# Design review: a minibinder for a bacterial HPt domain-containing protein

The target is an HPt domain-containing protein from Bacteria.

Target sequence: MSDTPLLSVEETLERMSGDRDLLSSLFQLYMDDAPKKLRNLDEYADQGDFYQIERIAHSLKGASATVGATRLCQLAAELEKAAKAGSQEQMALLRSELGLTCDQTLESMREFCAGS

Starting binder sequence, the first reference: SEEKKRRIELAKEMIKLLKSPDKDDAKKFVEKYSDGEDLEFVKKILKAKPEDDPSEAIVKLFAWVNKV

Structure prediction before any mutation:
């Protein structure tokens, strides 16, 4: 099991000078975006389009790092690497883990936004 | 810092615009923040149409806030 946290909230808040409203707003953009990206990953996997998988994984990695979604960031980086290597079995495993981790991460983001 | 606080407030307003479908809101926002380097940054974010890829907007807004 990974010891990487779903969300690094305190550390990310410090980078935003403690502004919970800014972090909540970035979480809301992320919550709109990440599920769309996961759906696109599934579509491109069906098409065998490794280039587009790599590009989406790169984008998800950057957004995840920014909002402190540290476990998703790690998984996205691994998916980007697997897509560059053409490792289809690894890509399928990582896409499955991304889906489960995304559901958990978004629930935590919703809880943060509700406690604002 | 006061500049970082200002950028945080601007970033929050820009995120509201990214979620709004009304293009007149974007024009009003540009007119309100039309001075200097902020204008060029605002135009860059809005012209990239980040509603199509919010990840890019997330990364750029955060980087800009922390650039002070």
């Amino acid at each position: 099991m990974s010891d990487t946290p779903l969300l690094s909230v305190e550390e990310t808040l410090e980078r935003m000078s403690g502004d919970r409203d800014l972090l909540s707003s970035l979480f809301q953009l992320y919550m709109d975006d990440a599920p769309k990206k996961l759906r696109n990953l599934d579509e491109y996997a069906d098409q065998g389009d490794f280039y587009q998988i790599e590009r989406i994984a790169h984008s998800l990695k950057g957004a995840s790092a920014t909002v402190g979604a540290t476990r998703l960031c790690q998984l996205a980086a691994e998916l980007e690497k697997a897509a560059k290597a053409g490792s289809q079995e690894q890509m399928a495993l990582l896409r499955s883990e991304l889906g489960l981790t995304c559901d958990q991460t978004l629930e935590s983001m919703r809880e943060f936004c509700a406690g604002s | 810092s006061e500049e970082k606080k200002r950028r945080i407030e601007l970033a929050k307003e820009m995120i509201k615009l990214l979620k709004s479908p009304d293009k007149d809101d974007a024009k009003k926002f540009v007119e309100k923040y039309s001075d200097g380097e902020d204008l060029e940054f605002v135009k860059k974010i809005l012209k990239a149409k980040p509603e199509d890829d919010p990840s890019e907007a997330i990364v750029k807004l955060f980087a800009w806030v922390n650039k002070v």

All structures and effects described here come from a structure prediction model and its view of the interface; no experiment has confirmed any of them.

## Step 1: I to V at position 58, with F to L at position 62

Both residues sit in the binder's helix 4. I58 packed against the target's L26, L29, Y30 and T66, while F62 covered R15, M16 and T66. The swaps shortened one nonpolar side chain and replaced an aromatic ring with a smaller branched one.

The modelled interaction was about as strong as before, so the reference stayed as it was. V58 only grazed L26, L29 and T66, but L62 reached L26 and kept T66, and the binder's K19 newly packed on L29. These gains may have offset the thinner contact at 58.

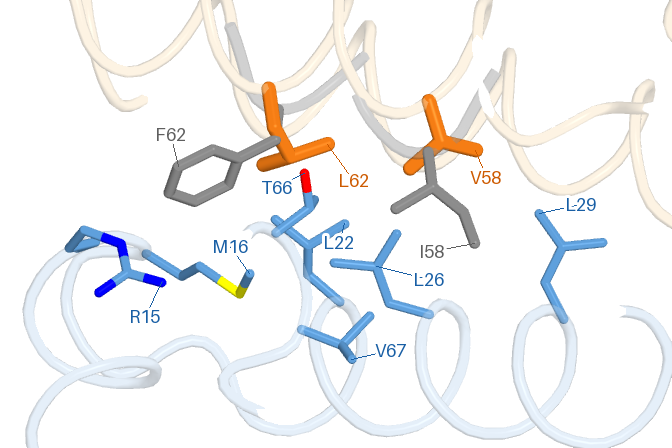
I to V at position 58 and F to L at position 62, near target residues L26, L29 and T66, with the old side chains in gray, the new ones orange and the target's residues blue. In every panel, a dashed line is a polar contact in that particular model; the text counts only contacts that most of the models share.

## Step 2: I to Q at position 58

This swap tested the same helix 4 position alone, putting a polar amide where I58 had packed on the target's L26, L29, Y30 and T66.

By the model, the variant was far less likely to bind, and I58 stayed. The binder could not be placed reliably, so no new contacts can be read. A likely reason is that Q pays a cost for burying its polar group among largely nonpolar neighbors.

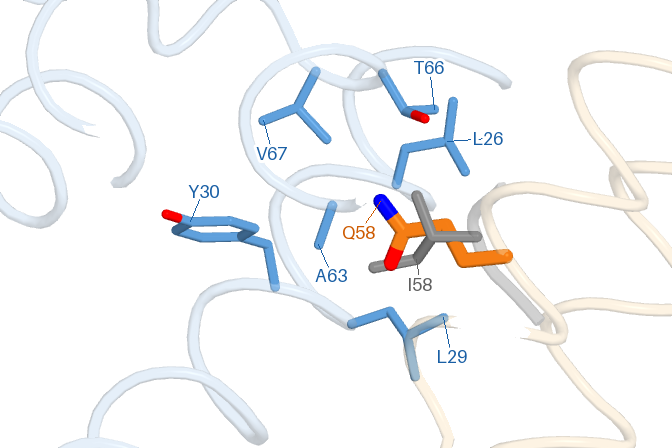
I to Q at position 58, facing target residues L26, L29, Y30 and T66.

## Step 3: I to L at position 15, with I to V at position 58

I15, in helix 1, packed on the target's S25, L26 and L29. V58 returned here, this time beside L15 and with F62 still in place.

The pair was inferior by the score, and neither swap was carried forward. L15 kept L26 and L29 but lost S25, and V58 again made only light contact. F62 shifted toward L22 and L26, giving up R15. Less complete packing by both new side chains may explain the drop, though the pair doesn't show how much each contributed.

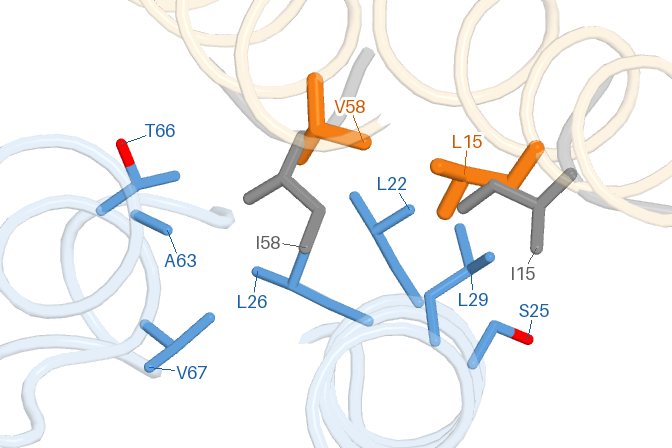
I to L at position 15 and I to V at position 58, around target residues S25, L26, L29 and T66.

## Step 4: V to A at position 59

V59, in helix 4, packed on the target's G62. Alanine kept the position nonpolar but removed most of the side chain.

The modelled interaction got weaker, so V59 stayed. A59 merely brushed T66, and nearby P54 and I58 lost some of their packing, despite a new hydrogen bond from the binder's D53 to S59. The small side chain probably left this part of the interface underfilled.

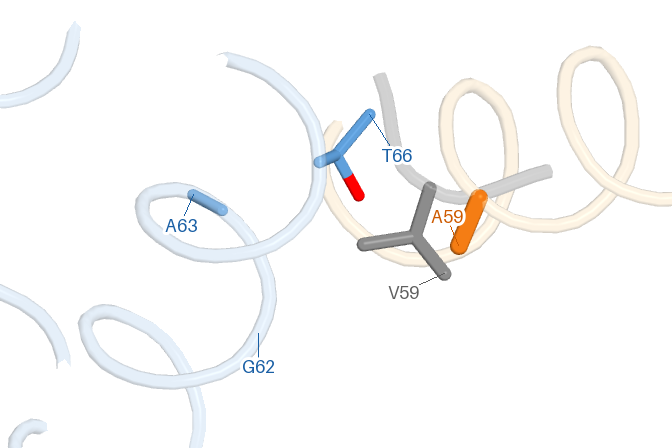
V to A at position 59, beside target residues G62 and T66.

## Step 5: K to M at position 12

K12, in helix 1, formed a salt bridge with the target's D19 and packed on D19, D21 and L22. Methionine is similarly long but carries no charge.

The score barely separated the two, and K12 remained in the reference. M12 packed on D21, L22 and S25, without the salt bridge. Added nonpolar contact may have made up for the lost charge pairing.

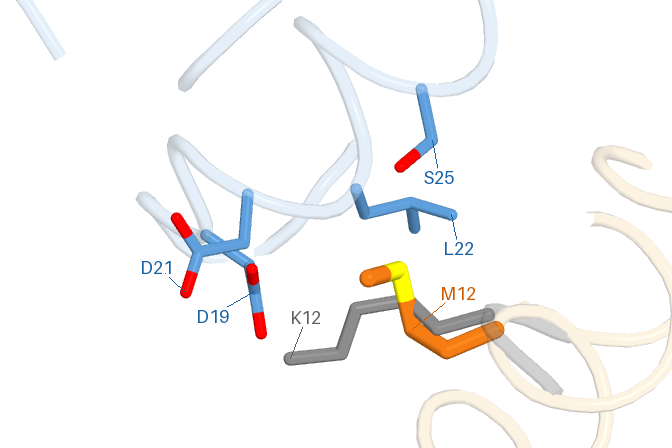
K to M at position 12, near target residues D19, D21, L22 and S25.

## Step 6: V to M at position 59

The helix 4 position from step 4 now received a longer side chain instead of a shorter one. V59's contact was with the target's G62.

Predicted binding was essentially unchanged, and V59 was kept. M59 still packed on G62. Its extra length brought no further contact, which fits the level result.

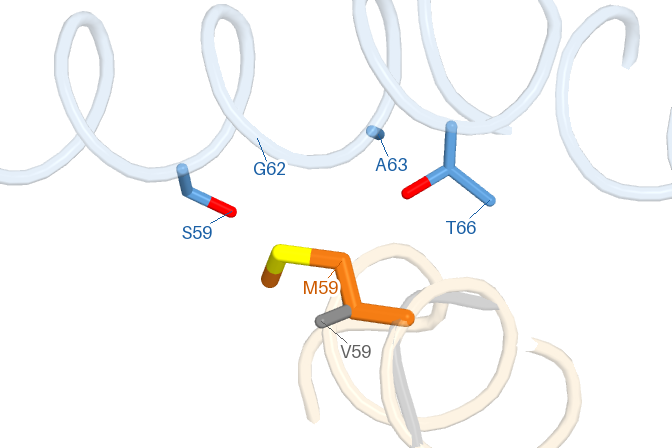
M in place of V at position 59, against target residue G62.

## Step 7: D to H at position 53, with S to K at position 55

D53 lies in the loop before helix 4, where it formed a salt bridge with the target's K37 despite sitting close to the like-charged D33. S55, near the start of helix 4, hydrogen-bonded to both D33 and K37.

Together the swaps made the design less likely to bind, by the model, and both were dropped. H53 made no steady contact, and K55 packed on S59 instead of keeping the hydrogen bonds. Losing the acidic partner for K37 is a plausible cause, but the two effects can't be separated.

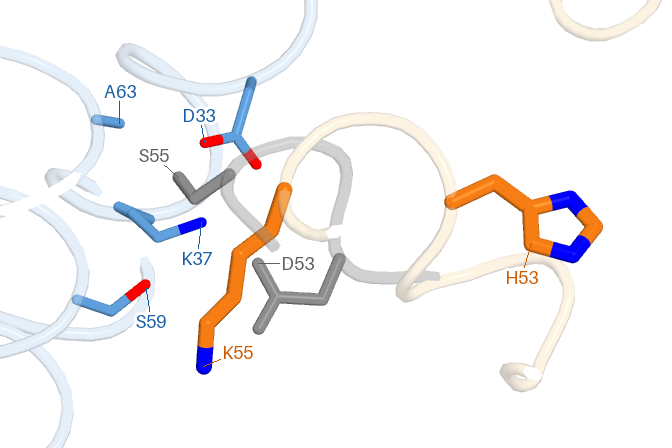
D to H at position 53 and S to K at position 55, near target residues D33, K37 and S59.

## Step 8: E to H at position 9, with A to W at position 11

Both positions are in helix 1. E9 sat close to the target's D19, a like charge, and A11 lightly touched L22. The swaps removed the acid and put a large aromatic side chain in place of a small one.

This pair was far inferior by the score, leaving the reference as it was. The model gave no dependable placement, so the contacts offer no explanation. The bulk of W11 may have been hard to fit, but H9 could equally have contributed.

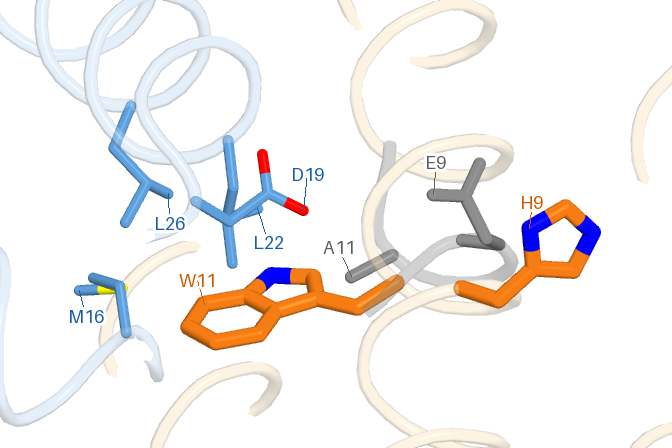
E to H at position 9 and A to W at position 11, near target residues D19 and L22.

## Step 9: I to Q at position 8, with V to F at position 59

I8, in helix 1, packed on the target's M16, D19 and L22. Across the interface in helix 4, V59 packed on G62. One swap introduced polarity, the other aromatic bulk.

The modelled interaction became far weaker, and both swaps were set aside. The binder shifted on the target. F59 packed broadly, from L26 and L29 to T66 and V67, while Q8 kept only a hydrogen bond to S17. Broad contact at 59 evidently didn't rescue the pair; lost nonpolar packing at 8 may be part of the reason.

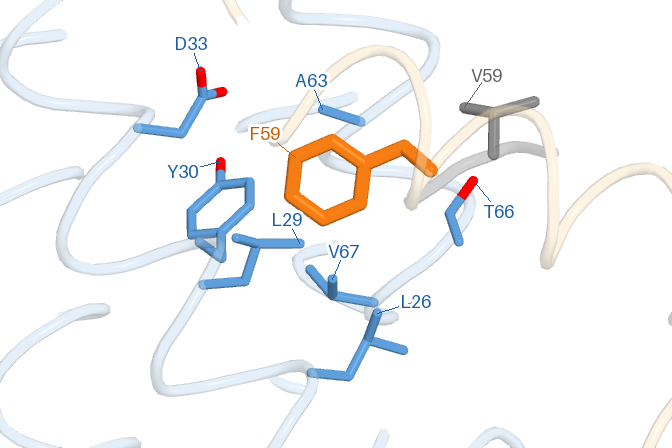
V to F at position 59, surrounded by target residues L26, L29, Y30, A63, T66 and V67.

## Step 10: K to Q at position 19

K19, toward the end of helix 1, hydrogen-bonded to the target's Q28. Glutamine kept a polar group but gave up the positive charge.

By the model, binding was no more or less likely, and K19 stayed. Q19 had only slight contact with Q28 and L29. The original hydrogen bond was probably worth little in this pose.

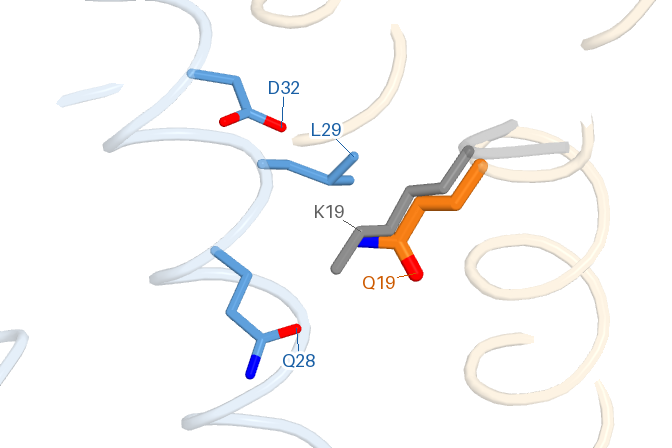
K to Q at position 19, near target residues Q28 and L29.

## Step 11: I to M at position 58, with F to L at position 62

L62 appeared again, now beside a longer, more flexible nonpolar side chain at 58. In the reference, I58 still packed on the target's L26, L29, Y30 and T66, and F62 on R15, M16 and T66.

The pair was superior by the score, and both swaps were carried forward into a new reference. M58 kept L26, L29 and T66 and added A63 and V67, while L62 packed on M16, L26 and T66. Step 1 paired the same L62 with V58 and came out level, so the reach of M58 probably mattered. Whether L62 helps by itself was not tested.

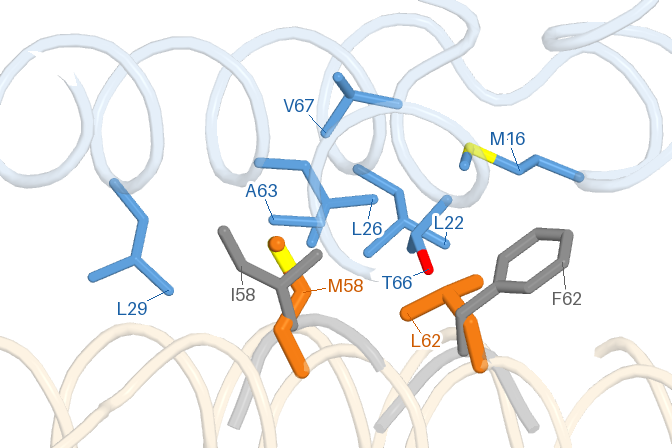
I to M at position 58 and F to L at position 62, among target residues M16, L26, A63, T66 and V67.

## Step 12: K to L at position 12, with N to D at position 66

K12 still paired with the target's D19 from helix 1. N66, near the end of helix 4, made slight contact with R15. The swaps removed one charge and added another.

The variant was far less likely to bind, by the model, and the reference stood. With no trustworthy pose, the contacts can't explain the result. Step 5 had tolerated an uncharged M12, so losing the charge at 12 may not be the whole story.

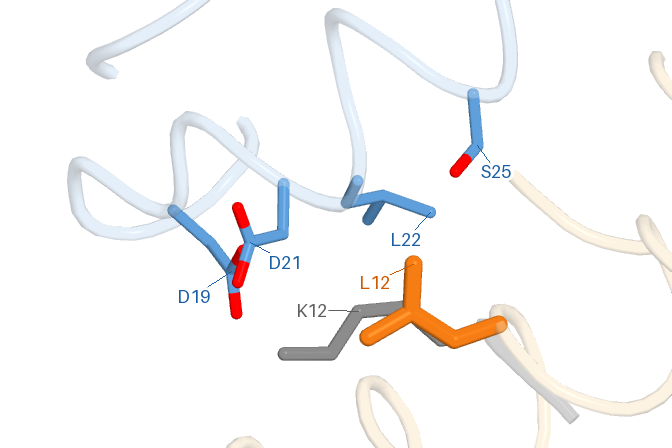
K to L at position 12, near target residues D19, D21 and L22.

## Step 13: I to L at position 8, with V to N at position 59

I8 packed on the target's M16, D19 and L22, and V59 on G62. Here position 8 stayed nonpolar, while position 59 became polar.

The modelled interaction was much weaker, so neither swap was kept. L8 held only D19. N59 packed on T66 and hydrogen-bonded to it, but the binder's S55 lost its hydrogen bonds to D33 and K37. Poorer nonpolar packing may be to blame, though the pair leaves each swap's share unknown.

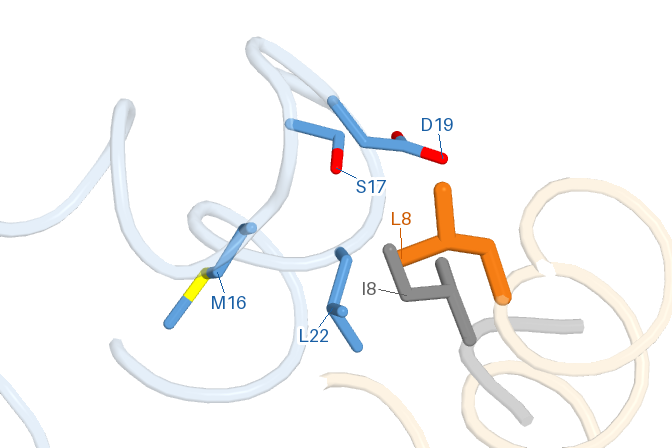
I to L at position 8, beside target residues M16, D19 and L22.

## Step 14: P to M at position 54

P54 opens helix 4 and packed on the target's L29 and D33. Methionine brought a longer, flexible nonpolar side chain.

This single swap made the modelled interaction stronger, and M54 joined M58 and L62 in the reference. M54 kept both packing contacts and added a hydrogen bond from its backbone to D33. P50's backbone also bonded to K36. These additions likely account for the gain.

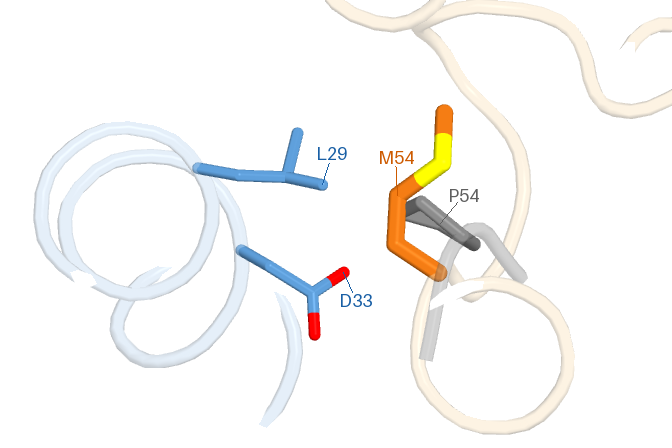
P to M at position 54, against target residues L29 and D33.

## Step 15: M to I at position 54

The same position was then changed to a shorter, branched nonpolar residue. M54 had packed on the target's L29 and D33, with its backbone hydrogen-bonded to D33.

The result was far inferior by the score, and M54 stayed. I54 still packed on both residues, but its backbone bond to D33 was gone, as was P50's to K36. Those losses may contribute, though they hardly seem enough to explain so large a drop.

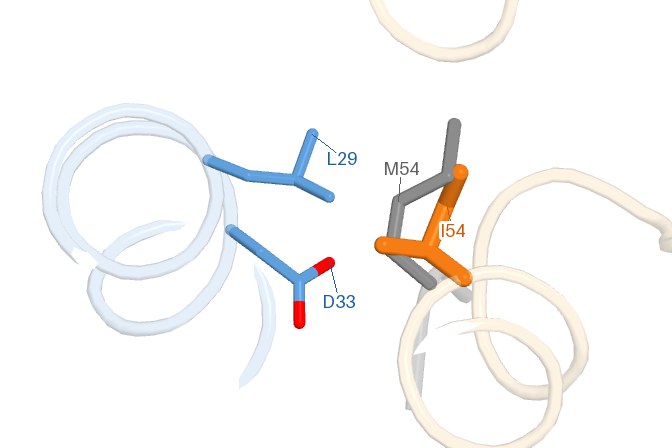
M to I at position 54, beside target residues L29 and D33.

## Step 16: I to L at position 15, with M to R at position 54

I15 packed on the target's S25, L26 and L29 from helix 1; M54 held L29 and D33 from helix 4. The swaps reshaped one nonpolar side chain and made the other charged.

By the model, this pair was far less likely to bind, and the reference was unchanged. No reliable pose emerged, so the cause stays open. R54 would lose nonpolar character beside L29, but L15 had also been part of the weaker pair in step 3.

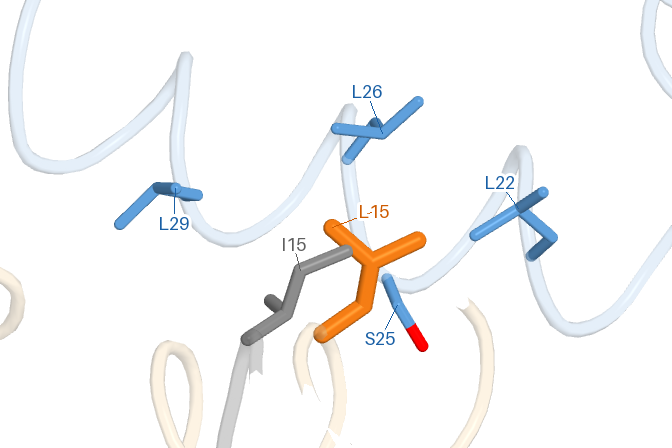
I to L at position 15, laid onto the earlier design's pose near target residues S25, L26 and L29.

## Step 17: A to G at position 11, with A to K at position 63

A11, in helix 1, lightly touched the target's L22. A63, the binder's own residue in helix 4, had no steady target contact.

The modelled interaction weakened greatly, and both alanines stayed. Neither new residue held the target, and P50's backbone bond to K36 disappeared. Glycine tends to loosen helices, which may have mattered, but the contacts explain little here.

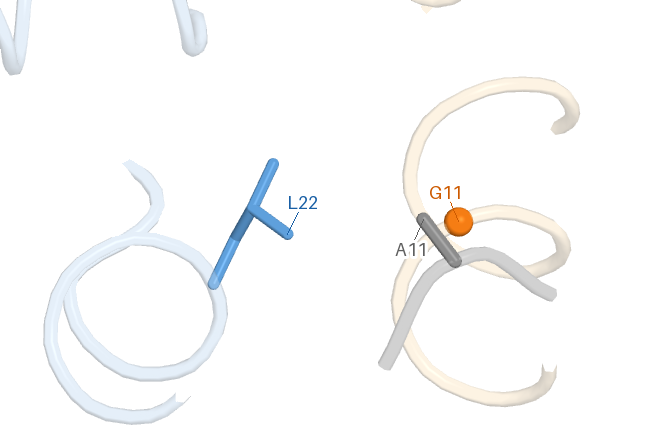
A to G at position 11, near target residue L22.

## Step 18: E to Q at position 9, with K to Q at position 19

In the current reference, K19 packed on the target's L29 and formed a salt bridge with D32. E9 remained close to the like-charged D19. Both swaps removed charge from helix 1.

The pair was far inferior by the score and was not adopted. Q9 made no steady contact, and Q19 kept L29 but lost the salt bridge. That loss may matter more here than in step 10, when K19 had no such bridge, but Q9's part can't be ruled out.

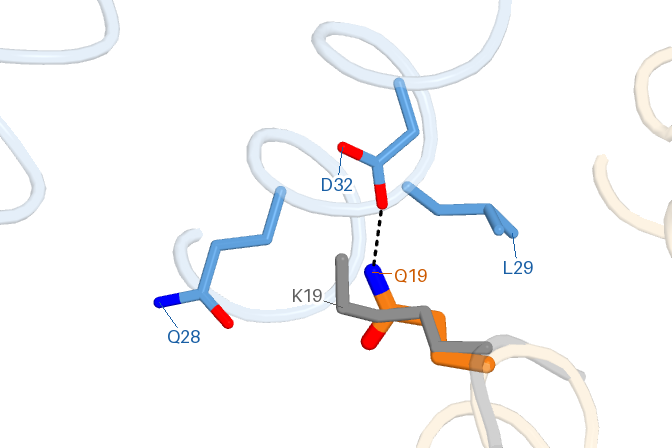
K to Q at position 19, near target residues L29 and D32.

## The design that stood at the end

The best design was the one from step 14, carrying M54, M58 and L62. It was predicted to be far superior to the starting design, with a confidently modelled interface.

Final binder sequence: SEEKKRRIELAKEMIKLLKSPDKDDAKKFVEKYSDGEDLEFVKKILKAKPEDDMSEAMVKLLAWVNKV

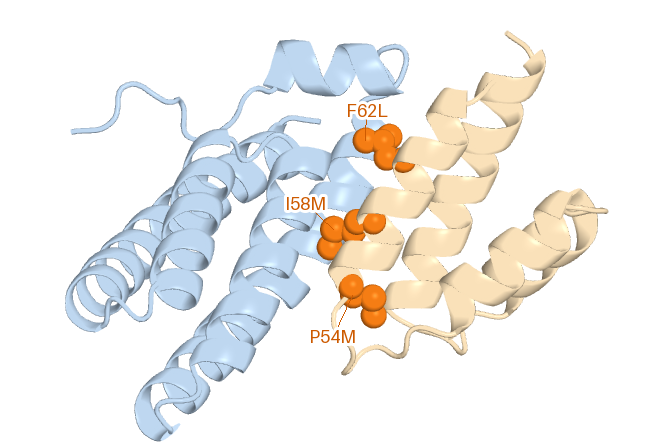
The whole final complex, with the target in pale blue, the binder in pale orange and the side chains that differ from the start as orange spheres.

## What this target wants from a binder

The predictions favor two helices that share a nonpolar strip on the target. In helix 1, positions 8 and 15 face M16, L22, L26 and L29. Isoleucine is the safest choice at both, although every alternative was tried only in a pair. In helix 4, position 58 favors long, flexible M; Q did badly there, and V never improved the design. L62 worked beside M58, but its own effect is unknown. Position 59 accepts V or M, while A was too small; F and N appeared only in failing pairs.

Position 54 favors M over P, and strongly over I. Around the nonpolar strip, charge should complement the target: D53 beside K37, K12 beside D19, and K19 beside D32. K12 could become M without a predicted loss, and K19's value seems to depend on the pose. E9 is worth keeping despite sitting near D19, since both pairs that replaced it did far worse, for reasons the contacts don't show. A11 also looks best left alone, again on paired evidence. Above all, the predictions advise against placing polar side chains in the nonpolar strip, and against judging a swap by the amount of contact alone.